Q: The target is AvrRpt2, a bacterial papain-like cysteine protease, with this sequence: MAYTVPNMKLIPQDKGMSCWYASAQMLINWRREMYQMSEMGILDPSEDTGSQSIYALDSGIQNPQIVAMARRLGLVAVPPLSPTEDAIENWLFQYGPLWVNGISHIVVIAGIKAGNVLIYDPSPVNKGSIGWRSLDTWYVGNAVDSRDTANSVQTVFLHCP

The starting design is an 82-residue minibinder: MSNEERARELAEYIKAEFPQFKNVEIRTNPAGNPAVIAELIPKDGDDVAAHLTIMFVPGKVAPASEGLPDEDLARILERANQ

Here is the predicted structure of the unmutated complex.
């Protein structure tokens, strides 16, 4: 069944290496606008000193920093699994949008339809884009570096609580 | 009226007023929020030509749609907010 996360809003990145930051903003702002139940903090990255420090350098974010950021922001990291269309659909329905790291870029998945995922991309700077991409083609090319035979780049999915 | 009842009434409204939707379902997430999900798949069955999600959360009706005329979405949302 096709599913698109309701009430999604695009937040473009405002610096060259700030896709991770804008993508986290999309999740946190979505969660805050959809549900008003939590007294326990989810944090926008602009409210998190750790995220602000990395953002100010415009250095991008590395895997150990991603796990630490998720904990500070109240996002949940999913263990690295090869996601099926059904798994993504269930995660989107249960948790809303998904923050996804790739080899060099981070985006938000907000829909699933016939083997395609709806990508809310914070790039280009100050513009962003929204578009459908083939799950099989996009995910493999974005999440795994075929040149890294010693260790595959682990995809990290983050979702709201 | 409970959000479950609102979802059931909206699903019946969509079935009656928009018979082009062939798959009208209600799904409830683990938090107890029901969503009406509707899609149109052409007779060849390969592509979703239009789809709609209307989720009822406390204090909010949250939509997503693709391929649906703006006028039709507006009618559905008006009914959902009653």
């Amino acid at each position: 069944m096709a599913y698109t996360v309701p009430n999604m809003k695009l937040i473009p990145q405002d610096k060259g290496m700030s896709c991770w930051y804008a993508s986290a903003q999309m999740l946190i702002n979505w969660r805050r606008e959809m549900y008003q139940m939590s007294e326990m903090g989810i944090l926008d990255p602009s409210e998190d000193t750790g995220s602000q420090s990395i953002y100010a350098l415009d250095s991008g974010i590395q895997n150990p920093q991603i796990v630490a950021m998720a904990r500070r922001l109240g996002l949940v990291a999913v263990p690295p699994l090869s996601p099926t269309e059904d798994a993504i659909e269930n995660w989107l329905f249960q948790y809303g949008p998904l923050w996804v790291n790739g080899i060099s870029h981070i985006v938000v998945i907000a829909g699933i339809k016939a083997g395609n995922v709806l990508i809310y991309d914070p790039s280009p700077v100050n513009k962003g884009s929204i578009g459908w991409r083939s799950l099989d083609t996009w995910y493999v090319g974005n999440a795994v570096d075929s040149r890294d035979t010693a260790n595959s780049v682990q995809t990290v999915f983050l979702h709201c609580p | 009226m409970s959000n479950e009842e609102r979802a059931r009434e909206l699903a019946e409204y969509i079935k009656a007023e928009f018979p082009q939707f062939k798959n009208v379902e209600i799904r409830t997430n683990p938090a107890g929020n029901p969503a009406v999900i509707a899609e149109l798949i052409p007779k060849d069955g390969d592509d979703v030509a239009a789809h709609l999600t209307i989720m009822f959360v406390p204090g909010k009706v949250a939509p997503a749609s693709e391929g649906l005329p703006d006028e039709d979405l507006a009618r559905i949302l008006e009914r959902a907010n009653q």

Where do they meet?

A: The site includes the target's N-terminal loop (M1 to N7), helical patches around M34 and F93, and strand residues K113 and W132. The binder covers it mainly with its strands. All structures and outcomes here are computed, and none is measured.

Q: What does A62L/A64T do to the starting design?

A: Computed binding goes down sharply. Binder A62 lies against target P6 and M34, and its strand neighbor A64 against target T4 and P6. The mutant cannot be placed reliably. Larger side chains may crowd this close approach, though either substitution could be responsible.

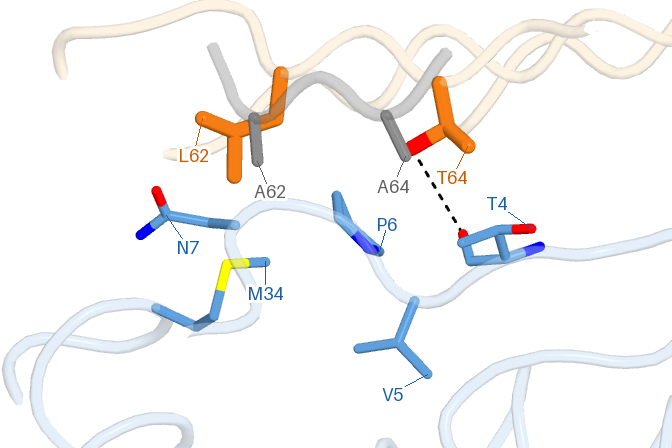
A62L/A64T near target T4, P6, N7 and M34, with old side chains gray, new ones orange and target residues blue. These views use one predicted model apiece and draw its polar contacts as dashes; the text goes by what most predictions agree on, which may be fewer bonds.

Q: How does P63H/E66A compare?

A: Predicted affinity holds about level, so the start remains the best design so far. Binder H63 keeps proline's backbone pairing with target N7 and adds a hydrogen bond to that residue. Binder A66 gives up glutamate's salt bridge to target K113 and its hydrogen bond and packing with W132. A gain and a loss may be cancelling.

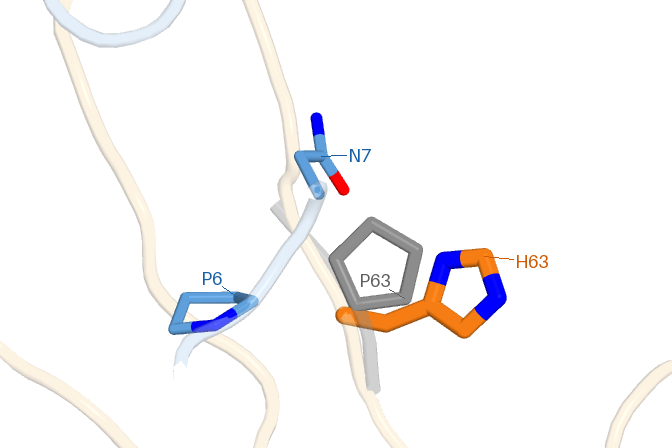
P63H beside target P6 and N7.

Q: And E39W/H51Y?

A: The modelled interface deteriorates. Binder E39 touches target M1 and hydrogen-bonds to the backbone of A2, whereas tryptophan only rests against A2. Binder Y51 retains histidine's hydrogen bond to target T4 and contact with W132 but loses A2. The larger rings seem a poorer match for the target's N-terminus.

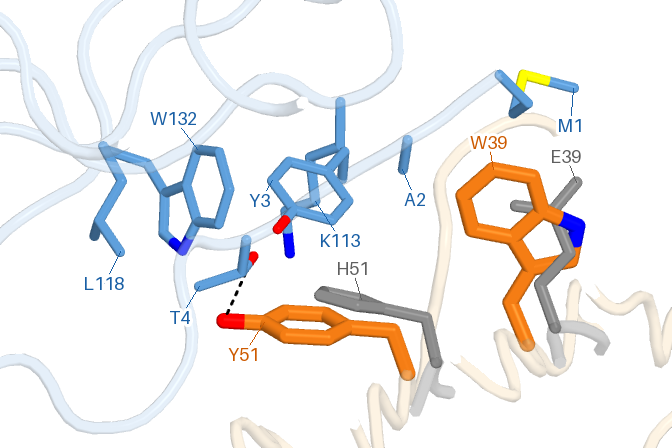
E39W/H51Y among target M1, A2, T4 and W132.

Q: What happens with V48I/E66L?

A: Predicted affinity falls. In a binder loop, V48 nestles against target A2 and K113, while isoleucine only grazes K113. Binder L66 still meets target W132, but a hydrocarbon side chain can make neither the hydrogen bond nor the salt bridge. Either loss could contribute.

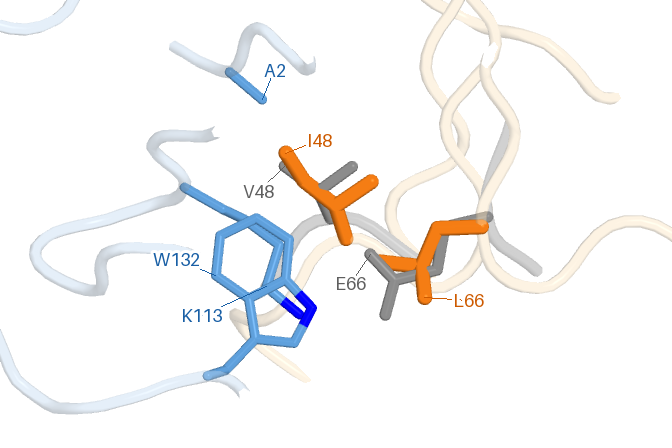
V48I/E66L near target A2, K113 and W132.

Q: What about A62S/E66K?

A: Computed binding goes down steeply, and no dependable arrangement emerges. Serine puts a hydroxyl where binder A62 meets nonpolar target P6 and M34. Lysine at binder position 66 replaces an attraction to target K113 with a like charge. Both are plausible causes.

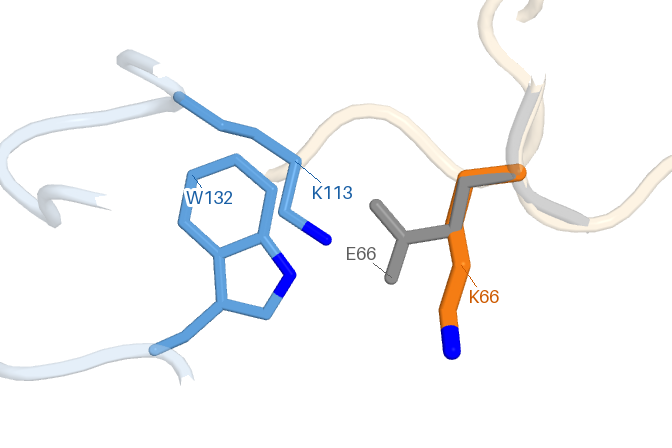
E66K near target K113 and W132, with the mutant laid onto the earlier design's pose.

Q: How does N29W/E66F fare?

A: The modelled interface deteriorates badly. Binder N29 sits on a strand against target F93, where tryptophan may be too large. Phenylalanine at binder position 66 cannot pair with the charge of target K113. The docking is too uncertain to show what either ring touches.

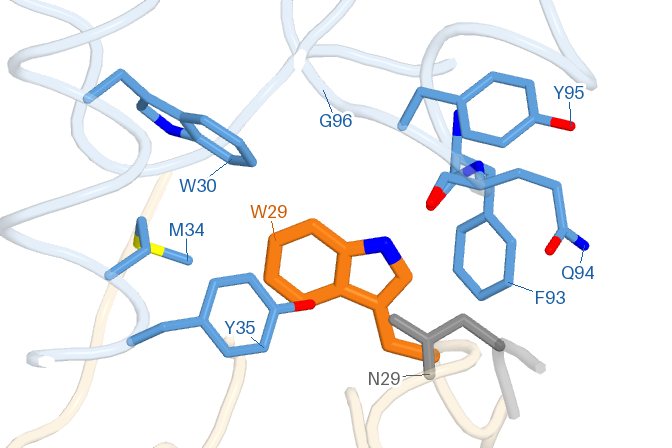
N29W near target F93, Q94 and Y95.

Q: What does A62G do by itself?

A: Predicted affinity falls. Without its methyl group, binder position 62 loses target M34 and only brushes P6. Elsewhere, binder A31 and V57 reach target Y35 and M34 respectively, but binder E66 loses its hydrogen bond to target W132. Alanine probably fills a small space, and may also steady the strand better than flexible glycine.

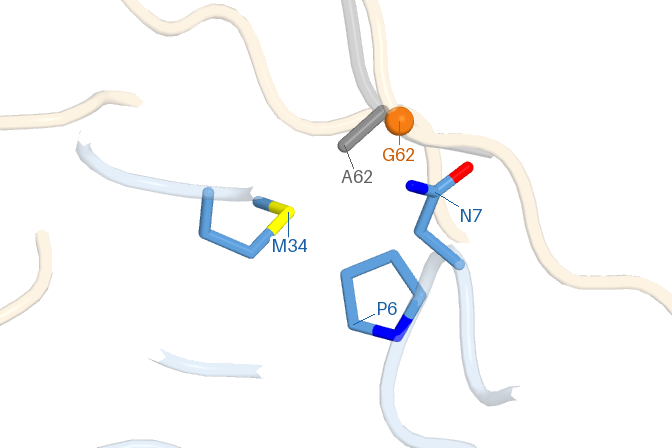
A62G beside target P6, N7 and M34.

Q: And E39K/A62L?

A: Computed binding goes down, with the binder's placement left uncertain. Lysine reverses the charge of binder E39 beside target M1 and A2, and leucine again adds bulk facing target P6 and M34. Crowding would fit both A62L mutants, although neither isolates it.

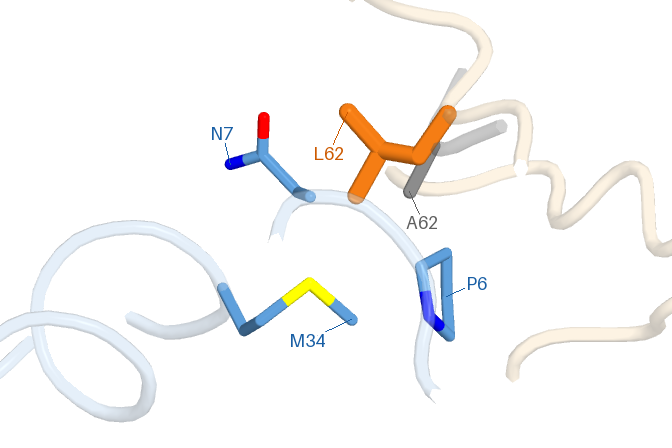
A62L near target P6, N7 and M34.

Q: What comes of T28L/E39M?

A: The modelled interface deteriorates. Binder position 28 only skims target F93 with either side chain. Binder M39 lies against target M1 and A2 but lacks glutamate's hydrogen bond. That loss may matter, despite added packing by binder A35 on target F93 and binder H51 on target T4.

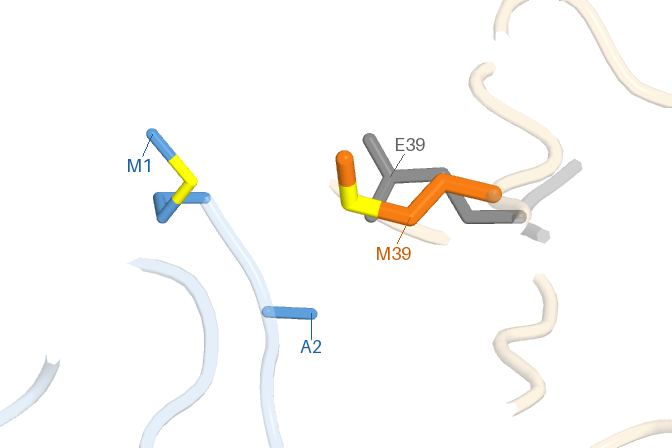
E39M beside target M1 and A2.

Q: How about M55W/E66I?

A: Predicted affinity falls, and the complex has no trustworthy geometry. Binder M55 extends from a strand to target P6, and rigid tryptophan may fit less easily than flexible methionine. Isoleucine at binder position 66 also removes the acid that pairs with target K113.

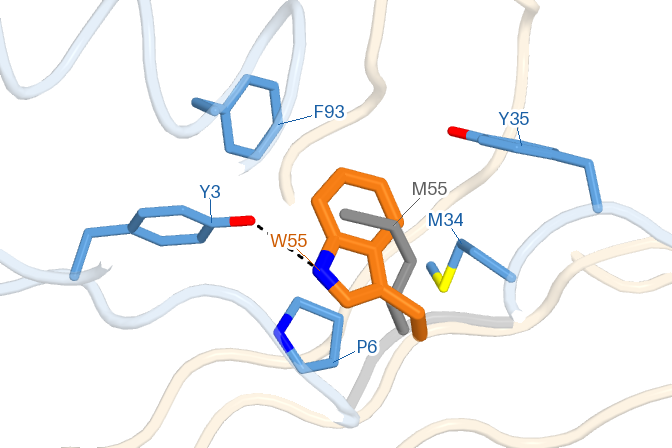
M55W among target Y3, P6, M34 and F93.

Q: What does E39Y/V48W give?

A: Computed binding is essentially unchanged, and the start is still the best design so far. Binder Y39 scarcely reaches target M1, and W48 scarcely reaches target K113. Both lose the original contacts with target A2. The contacts don't explain why this is tolerated.

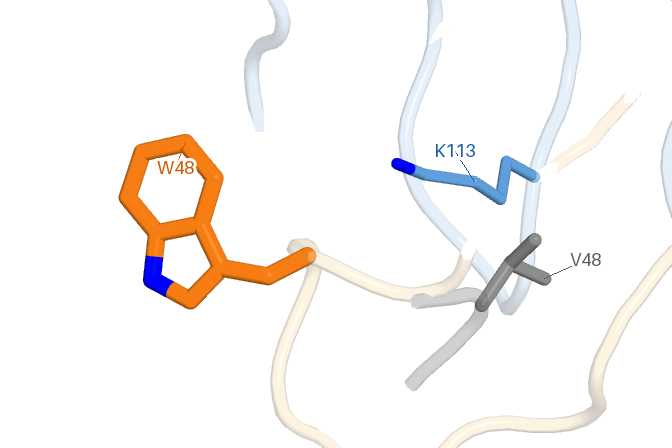
V48W near target K113, with the old binder laid onto the new pose.

Q: And E25W/N29W?

A: Predicted affinity falls a long way, with no convincing placement. Both positions share a binder strand, where E25 has only a glancing contact with target M1 and N29 rests on target F93. Both N29W mutants fare very poorly, which suggests limited room there, but each carries another substitution.

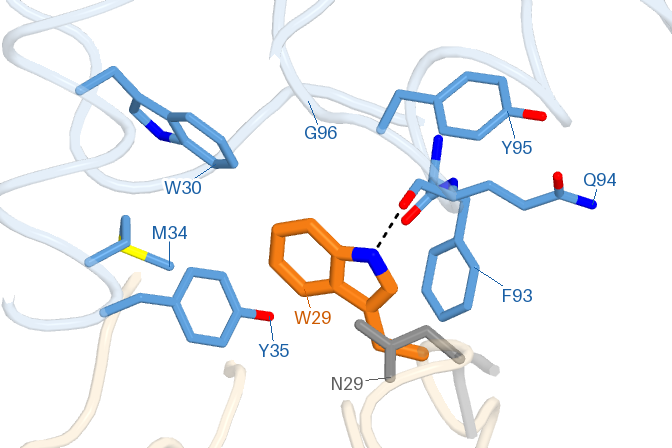
N29W beside target Y35, F93 and Q94.

Q: What is the effect of A31F/E66D?

A: The modelled interface improves, making this the best design so far. In a binder loop, A31 has no lasting contact, but phenylalanine reaches target R31 and Y35, whose flat groups suit an aromatic ring. The shorter binder D66 loses the hydrogen bond to target W132 while keeping its packing there and the K113 salt bridge. Binder N23 also gains target M1, and binder H51 gains target Y3. The new ring may drive the gain, though the substitutions aren't separated.

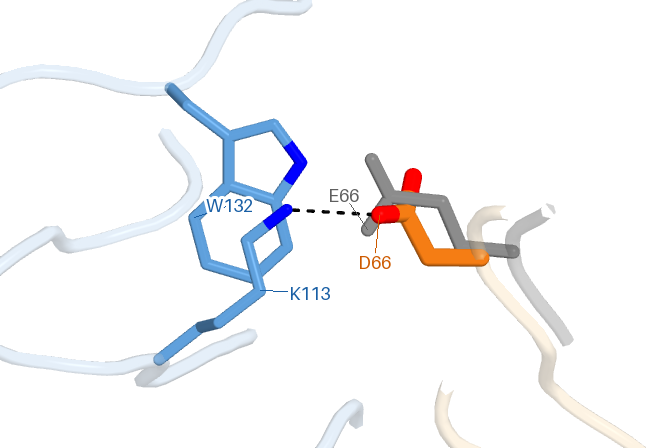
E66D beside target K113 and W132.

Q: What does P63T do on that background?

A: Computed binding goes up, and the substitution joins A31F/E66D in the best design so far. Binder T63 keeps the backbone pairing with target N7 and adds another hydrogen bond to it. Binder A62 now touches target N7 and binder V57 touches target M34, while binder H51 loses target Y3.

Unlike proline, threonine has a backbone NH to donate, and it suits a strand. Histidine also supplies that NH and makes the same new hydrogen bond, so its level result may reflect the accompanying E66A.

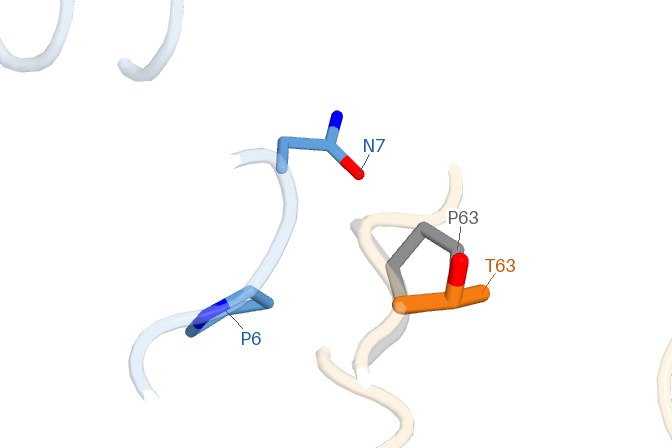
P63T beside target P6 and N7.

Q: And adding P30K/I37L?

A: Predicted affinity rises, and both substitutions are kept. Binder P30 merely rests against target Q94, whereas K30 makes a backbone hydrogen bond with Q94 and packs against target Y95. Removing proline may again help the backbone engage. On a binder strand, L37 keeps isoleucine's contacts with target M1 and Y3 but releases F93, which binder A35 now touches. Neither substitution can take sole credit.

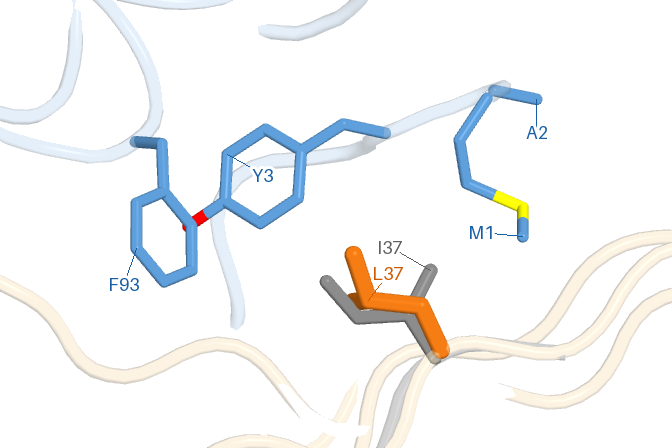
I37L among target M1, Y3 and F93.

Q: Which design is best overall?

A: The one carrying P30K/A31F/I37L/P63T/E66D. Its modelled interface is confidently placed, and predicted affinity is far above the start. Its sequence is: MSNEERARELAEYIKAEFPQFKNVEIRTNKFGNPAVLAELIPKDGDDVAAHLTIMFVPGKVATASDGLPDEDLARILERANQ

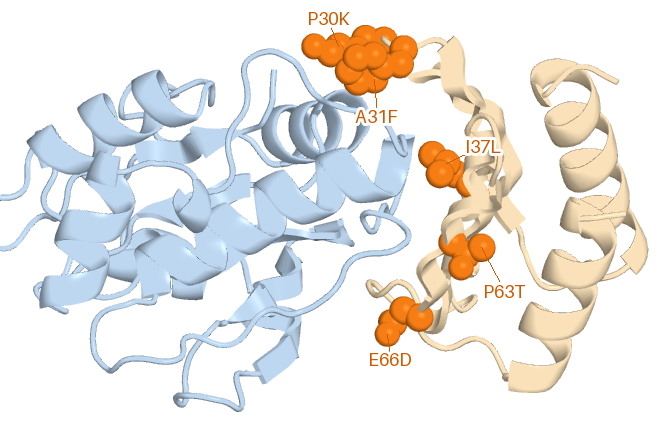
The final complex, with the target pale blue, the binder pale orange and side chains that differ from the start as orange spheres.

Q: What does this target want from a binder?

A: The predictions favor a strand running closely along the target's N-terminal loop. That means small alanines at binder positions 62 and 64 against target P6, and threonine rather than proline at 63 to hydrogen-bond with target N7. Binder E39, H51 and T53 add hydrogen bonds to target A2 and T4, while aliphatic binder L37 covers target M1 and Y3.

At the helices, the favored design pairs binder R27 with target E89 and sets compact binder N29 against target F93. Nonpolar binder M55 and V57 cover target M34. Binder K30 meets target Q94 and Y95, and aromatic binder F31 meets target R31 and Y35. An acid at binder position 66 complements target K113, although one mutant holds level without it.

Avoid glycine at binder position 62. On less direct evidence from paired substitutions, the predictions also disfavor leucine or serine there, tryptophan at 29 or 55, and lysine or large hydrophobic residues at 66.